# A nanobody against a Mesorhizobium DUF6894 protein

The surface our nanobody covers is made of a helix, a neighbouring strand and a loop, with charged side chains scattered around a group of hydrophobic ones. It belongs to a DUF6894 family protein from Mesorhizobium. Every structure here, and every verdict on whether a mutation helps, hurts or leaves binding alone, comes from computation rather than measurement.

The target sequence: MAHGTTSSPPNLGLESLTDSRNNMPRYFLDLYNGDGLTVDREGQVFDTRERLRREAIRILPDIVRDEILEGDRTAITVKVRDENGRQVFEASLVVSSGWCD

Our starting nanobody: QVQLVESGGGLVQAGGSLRLSCAASGSIGFPSKMGWYRQAPGKQRELVAAIKITGKTDYADSVKGRFTLSRDNAKNTVYLQMNSLKPEDTAVYYCNVRYGGDYWGQGTQVTVSS

Co-folded model of the target and the binder:
């Protein structure tokens, strides 16, 4: 038999102030760009999967725009982790180019 | 909505130092770039220092070796340490965050007297 509640929440009977079911989940965006991995240590809170998806995808064009395409291939991948470290979403943007001779 | 607040500007004698701070508040998602620009009267706004989400940094040639950009991710704050200030560094300094589009702070005046 397991006790179902943590004992630390504030005294208001609103266990929801510390209850994960009442708080919006936090997600972490890790970035892979061919040169390495950038780990998101702070994360952001999202109330829906669709808002999370849009935000994860939105950053890819911003990165490509800032990186100036300097080779034949640019590949940027975002991997989204939840608070337990589990990957829950992935998106990539790839630009490939070459002369057609 | 992202709000940016700069602080740390002011009047300083040539050779002196200032540290600018920019705190981001509100719903700040995953910005692709954060940094500082400056604009002197009658001139175009120019990049001073920026750091990209990839970790790459960029400094204007005129400030290399004198200015250092740093970031405190826990506080959503970027800093610009400005050493060996010169009168030509006099400008309004703007914090910039790229998040879909560009967001700008209100600007903080830096005046370097000779």
């Amino acid at each position: 038999m397991a006790h179902g509640t943590t004992s630390s929440p504030p005294n208001l009977g609103l266990e929801s102030l510390t209850d994960s079911r009442n708080n919006m989940p936090r997600y972490f965006l890790d970035l892979y760009n061919g040169d390495g991995l950038t780990v998101d240590r702070e994360g952001q809170v999202f109330d829906t999967r669709e808002r999370l998806r849009r935000e994860a995808i939105r950053i890819l064009p911003d990165i490509v725009r800032d990186e100036i395409l300097e080779g034949d291939r640019t590949a940027i991948t975002v991997k989204v982790r939840d608070e337990n470290g589990r990957q829950v979403f992935e998106a990539s943007l790839v630009v490939s180019s070459g002369w057609c001779d | 909505q992202v709000q940016l607040v700069e602080s740390g500007g002011g009047l300083v004698q040539a050779g002196g130092s200032l540290r600018l701070s920019c705190a981001a508040s509100g719903s700040i998602g995953f910005p692709s770039k954060m940094g500082w620009y400056r604009q002197a009267p009658g001139k175009q706004r120019e990049l001073v220092a920026a750091i990209k989400i990839t970790g790459k940094t960029d400094y204007a040639d005129s400030v290399k070796g004198r200015f250092t950009l740093s970031r405190d991710n826990a506080k959503n704050t970027v800093y610009l340490q400005m050493n060996s200030l010169k009168p030509e560094d006099t400008a309004v300094y703007y914090c910039n965050v790229r998040y879909g589009g560009d967001y700008w702070g209100q600007g903080t005046q830096v005046t370097v007297s000779s």

We number each chain sequentially, without an antibody numbering scheme. At the outset, the nanobody's CDR1 sets F30 against target L29, Q44, F46 and E55, and S32 against target D62. In CDR2, I53 meets target L31, I59 and I63. CDR3 lies along the helix, where R98 forms a salt bridge with target D66. Each new design is built on the best so far, our working design, and compared with it.

## I53V and Y99K

We begin with I53V in CDR2 and Y99K in CDR3, and the design scores level with the start. Valine keeps isoleucine's hydrophobic partners and adds a backbone hydrogen bond to target T38. Lysine stays against target R58 but gives up tyrosine's hydrogen bond to E55. Gains and losses may cancel, and we keep the starting sequence.

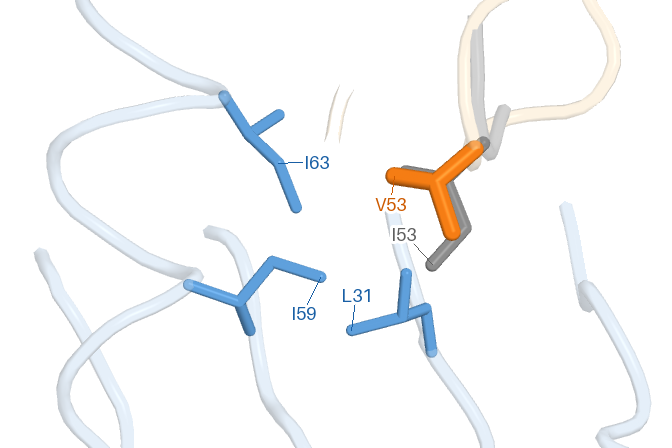
I53V beside target L31, I59 and I63, with the old side chain in gray, the new one in orange and target residues in blue, as in all the close-ups. Only one of the repeated predictions is pictured each time, with dashes for its possible hydrogen bonds; the description keeps to bonds found in a majority of the models.

## F30V and S32E

Two CDR1 mutations, F30V and S32E, score below the working design. The complex has no reliable placement, so we reason from the old contacts. Valine may be too short to span target L29 and F46, while glutamate brings negative charge toward target D62. Either could be responsible.

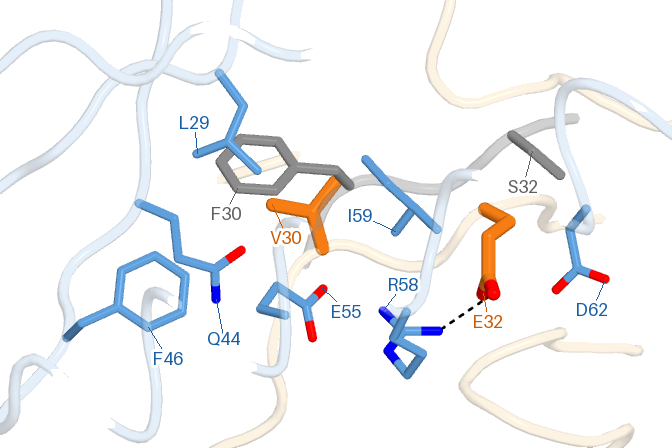
F30V and S32E with target L29, F46, E55 and D62.

## Y99F

Y99F on its own scores about the same as the working design. Without the hydroxyl, the ring still rests on target E55 but loses its hydrogen bond there and its contact with R58. That bond appears dispensable, though nothing argues for replacing the tyrosine.

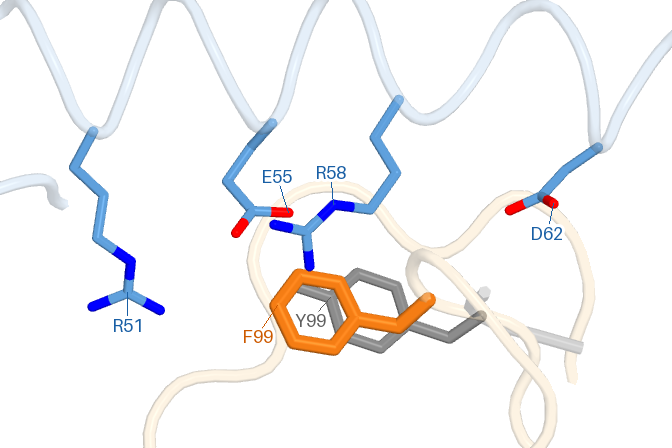
Y99F near target E55 and R58.

## S32D and I53K

With S32D and I53K, the design scores below the working one. No dependable binding geometry emerges. Aspartate would face the like charge of target D62, and lysine would carry a charge in among target L31, I59 and I63. Both are plausible penalties, and we cannot separate them.

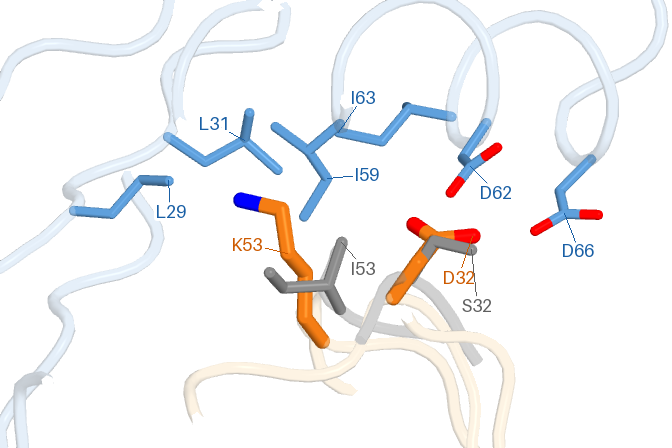
S32D and I53K laid onto the earlier design's pose, near target L31, I59, D62 and I63.

## G29A and T54R

G29A in CDR1 and T54R in CDR2 leave the score essentially unchanged. Both original residues only graze the target. The nanobody now shifts, with alanine on target D40 and arginine reaching target N33 and E67, while its F30 trades target Q44 and F46 for L31 and I63. We leave this alternative arrangement aside.

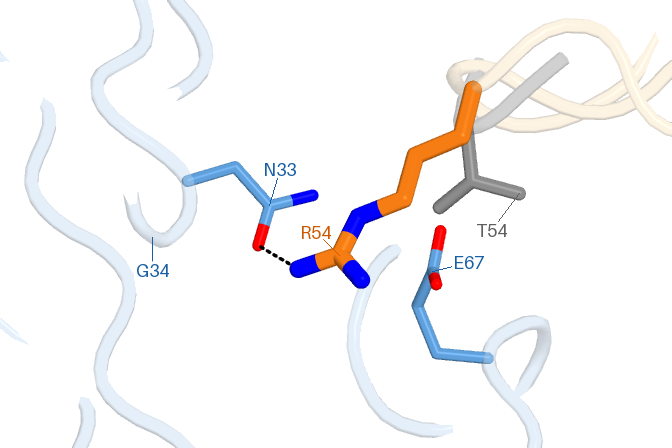
T54R with target N33, G34 and E67, the old binder laid onto the new pose.

## F30M and S32H

The pairing of F30M and S32H scores below the working design. Its position on the target is uncertain. Flexible methionine may replace the ring poorly against target L29 and F46, or histidine may fit badly beside target D62, but we have no trustworthy new contacts to decide.

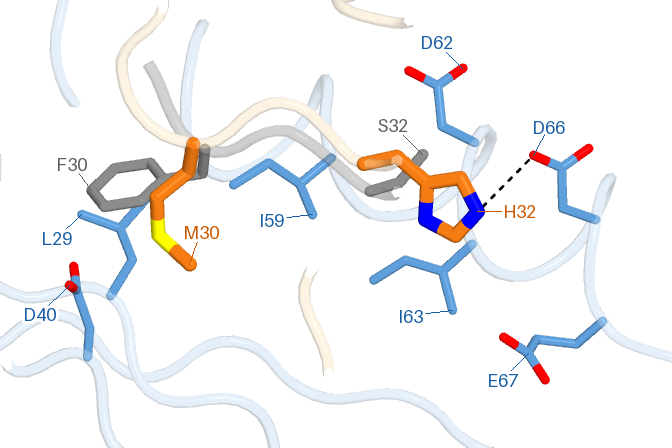
F30M and S32H among target L29, I59, D62 and I63.

## S27N and S32Y

Next come S27N and S32Y in CDR1, which score above the working design. Serine 27 has no lasting contact, whereas asparagine hydrogen-bonds to target R51. Serine 32 touches only target D62, whereas tyrosine lies across I59, D62, I63 and D66 and hydrogen-bonds to D66. The nanobody's K33 also gains a salt bridge to D66.

A ring tipped with a hydroxyl seems well suited to this half-greasy, half-acidic stretch, although either mutation may contribute. Both enter the working design.

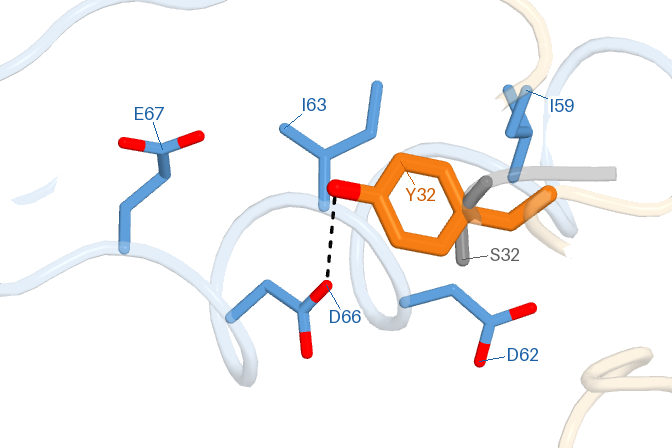
S32Y against target I59, D62, I63 and D66.

## G29V

G29V scores on a par with this new working design. Glycine's backbone hydrogen bond to target Q44 gives way to valine packing against target F46 and E55. There is evidently room for a small hydrophobic side chain, but with no predicted benefit, glycine stays.

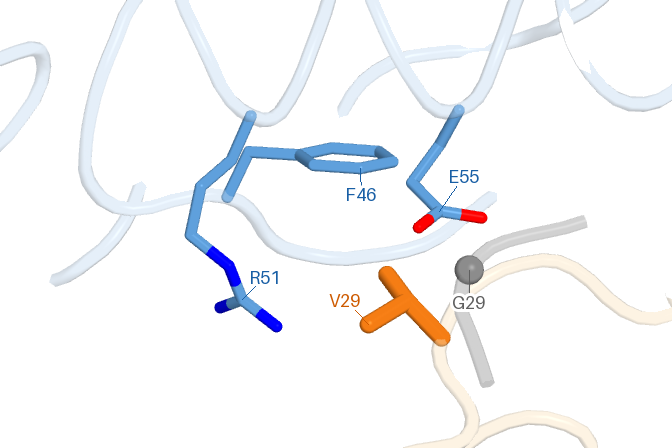
G29V beside target F46, R51 and E55.

## I28A and G100K

Combining I28A in CDR1 with G100K in CDR3 scores far below the working design. We get no convincing complex. I28 only brushes the target, but G100 makes a backbone hydrogen bond to target D62. A lysine there might crowd the helix and approach the positive R58 and R65, though the alanine could also matter.

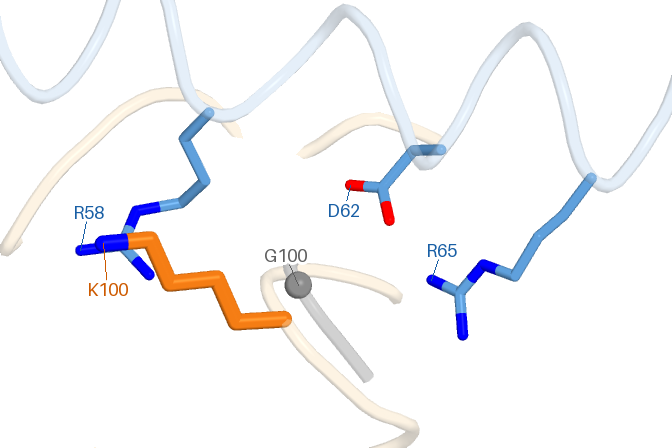
G100K laid onto the earlier design's pose, near target R58, D62 and R65.

## Y32E

The single mutation Y32E scores below the working design. The nanobody no longer settles in a clear position, and this time one residue is accountable. Glutamate removes the ring covering target I59 and I63 and puts an acid near D62 and D66, so lost packing and repulsion probably combine.

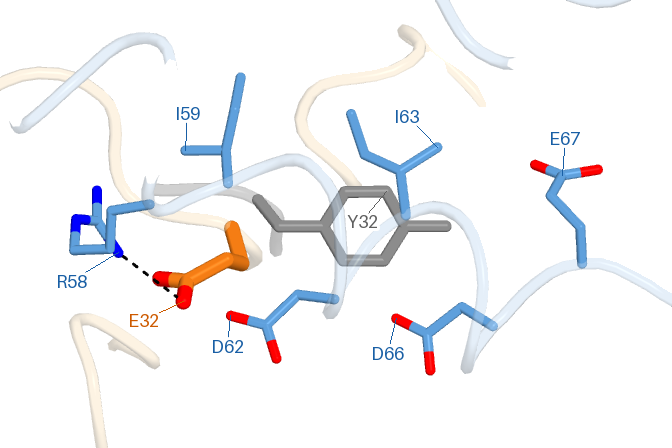
Y32E with target I59, D62, I63 and D66.

## T54S

T54S makes no real difference to the score. Threonine and serine both rest against target T38, suggesting that the methyl group contributes little. Threonine remains in the working design.

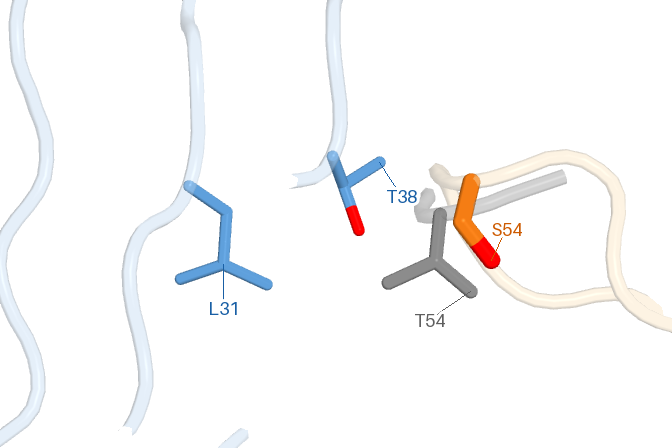
T54S next to target L31 and T38.

## F30L and Y32L

Putting in two leucines, F30L and Y32L, gives a design that scores far below the working one. Its docking is unresolved. Both aromatic rings of CDR1 are gone, one from beside target L29 and F46 and the other from target I59 and I63. Leucine also cannot replace the hydrogen bond to target D66.

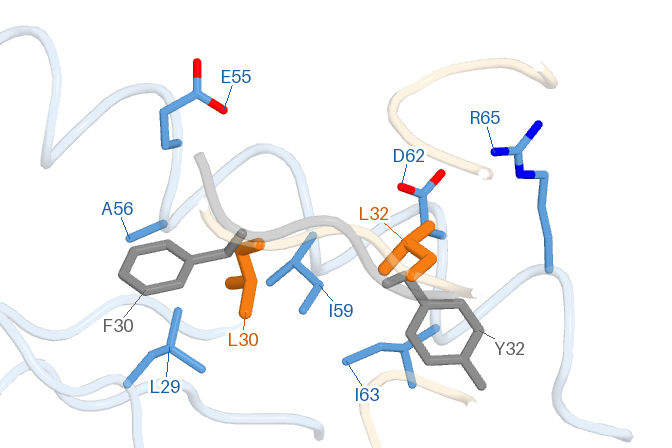
F30L and Y32L laid onto the earlier design's pose, with target L29, E55, I59, D62 and I63.

## G29D and Y32M

For G29D with Y32M, the score is far below the working design's. Here too, no credible arrangement appears. Aspartate replaces the glycine that bonds to target Q44 and may be repelled by target E55. Methionine offers neither tyrosine's flat face nor its hydroxyl. The blame could be shared.

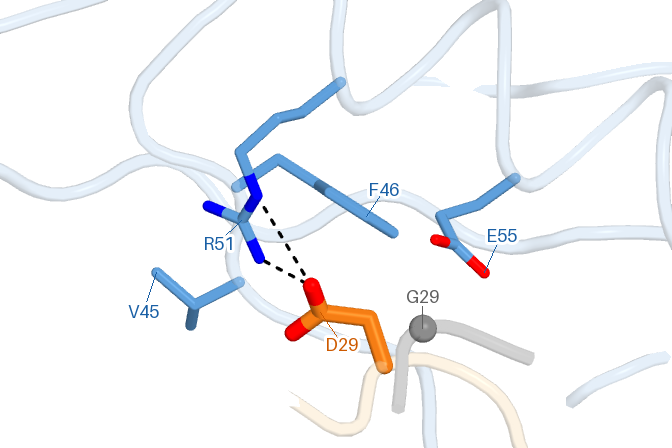
G29D near target F46, R51 and E55.

## F30L

Taken alone, F30L scores alongside the working design. Leucine loses target L29 but keeps Q44, F46 and E55, with a backbone hydrogen bond to E55. So position 30 can do without a ring, and the double-leucine result points to Y32L, alone or in combination. We retain phenylalanine.

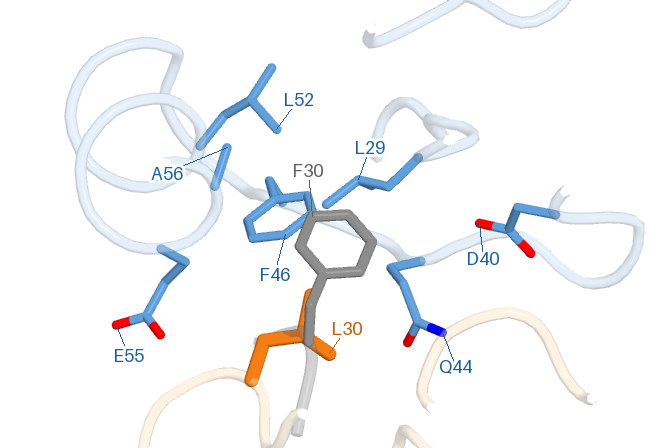
F30L among target L29, Q44, F46 and E55.

## I53W

I53W in CDR2 scores far above the working design. Isoleucine at this stage touches only target I59. Tryptophan covers target L31, D40, I59 and I63 and hydrogen-bonds to the backbone of L29, while the nanobody's framework R71 gains a salt bridge with target E42.

The large indole, with its ring NH available as a donor, probably fills the space between strand and helix that smaller residues leave open. We carry it forward.

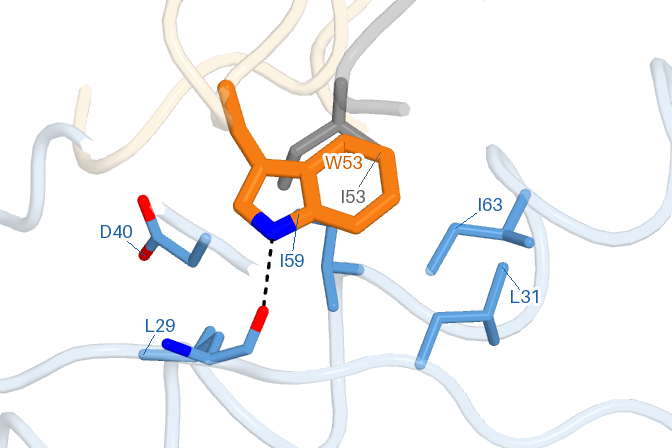
I53W with target L29, L31, D40, I59 and I63.

## P31I and T54W

Adding P31I in CDR1 and T54W in CDR2 scores above the working design. Position 31 makes no persistent contact before or after. Threonine 54 runs along the target loop from V39 to E42, whereas the new tryptophan covers target L29, L31, T38, D40, I59 and I63 and takes over the bond to the L29 backbone. The nanobody's W53 moves toward the loop and hydrogen-bonds to target D40.

Two indoles covering adjacent patches could explain the gain, but P31I may help by reshaping CDR1. Both mutations join the working design.

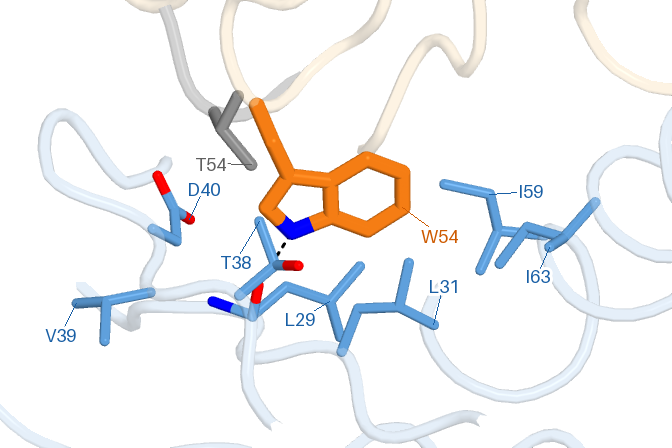
T54W with target L29, L31, T38, D40, I59 and I63.

## Y99G and D102G

In CDR3, Y99G and D102G together score far below the working design. The complex becomes poorly defined. We have removed tyrosine's contacts with target E55 and R58 and aspartate's salt bridge to target R65, and two extra glycines may loosen the loop. Their individual costs are unknown.

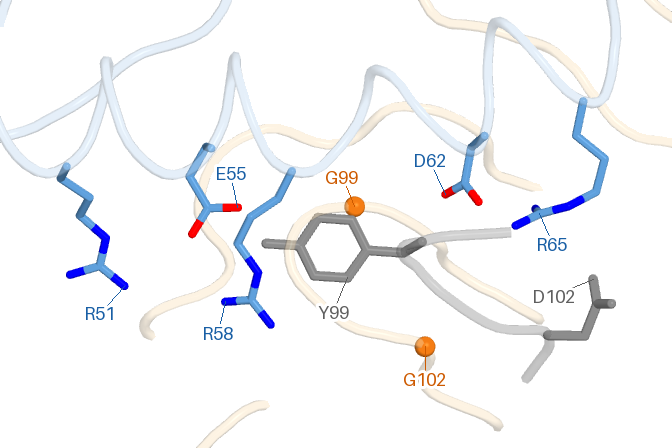
Y99G and D102G near target E55, R58 and R65.

## Y32S and W54T

Restoring two starting residues, Y32S and W54T, scores below the working design. Serine keeps target I59 and D62 but loses I63 and D66, and threonine only skims target L31, N33 and T38. The nanobody's W53 recovers the bond to the target L29 backbone, but one ring apparently cannot do the work of three. Neither reversal is kept.

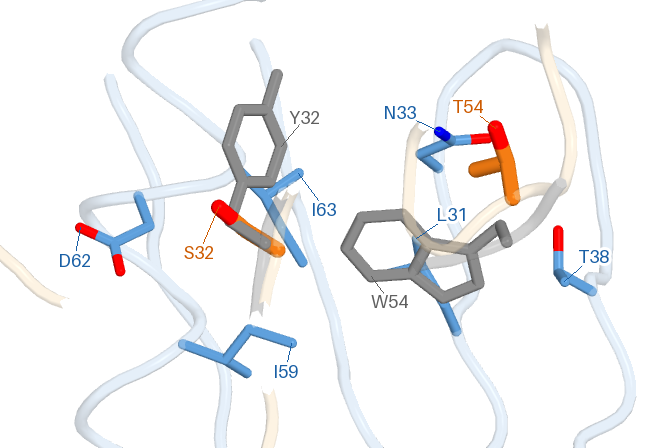
Y32S and W54T with target L31, T38, I59, D62 and I63, the old binder laid onto the new pose.

## The resulting nanobody

The best design carries S27N, P31I, S32Y, I53W and T54W. It scores far above the start in predicted binding, with a confidently modelled interface.

Its sequence: QVQLVESGGGLVQAGGSLRLSCAASGNIGFIYKMGWYRQAPGKQRELVAAIKWWGKTDYADSVKGRFTLSRDNAKNTVYLQMNSLKPEDTAVYYCNVRYGGDYWGQGTQVTVSS

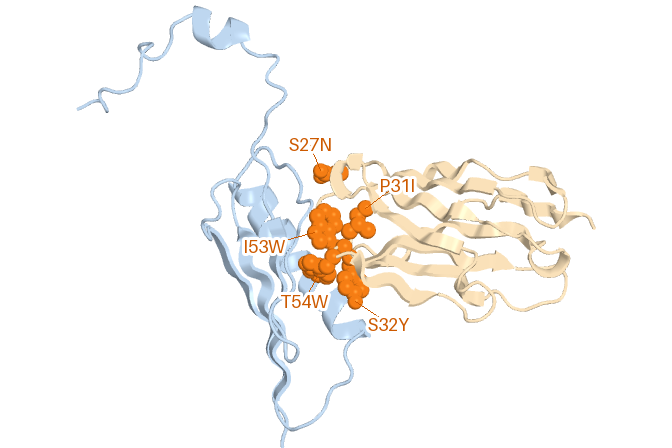
The whole final complex, with the target in pale blue, the nanobody in pale orange and side chains that differ from the start as orange spheres.

## What this target asks of a binder

Above all, the predictions favor large aromatic side chains over the hydrophobic patch of target L29, L31, I59 and I63. Tryptophan at nanobody position 53 has the clearest individual support. With a second at 54, one indole covers that patch and bonds to the strand backbone while the other engages the loop around target D40. Position 32 favors tyrosine, spanning the helix isoleucines and reaching target D66. Position 30 takes phenylalanine or leucine against target F46.

Around this core, the modelled interface uses complementary polar groups: nanobody N27 with target R51, K33 and R98 with target D66, and D102 with target R65. Position 99 tolerates phenylalanine, and lysine in the one pairing tried.

The predictions argue against giving up Y32, particularly for an acid beside target D62 and D66. With less certainty, because these mutations come in pairs, they also disfavor lysine at 53 or 100, aspartate at 29, valine or methionine at 30, and stripping Y99 and D102 down to glycine.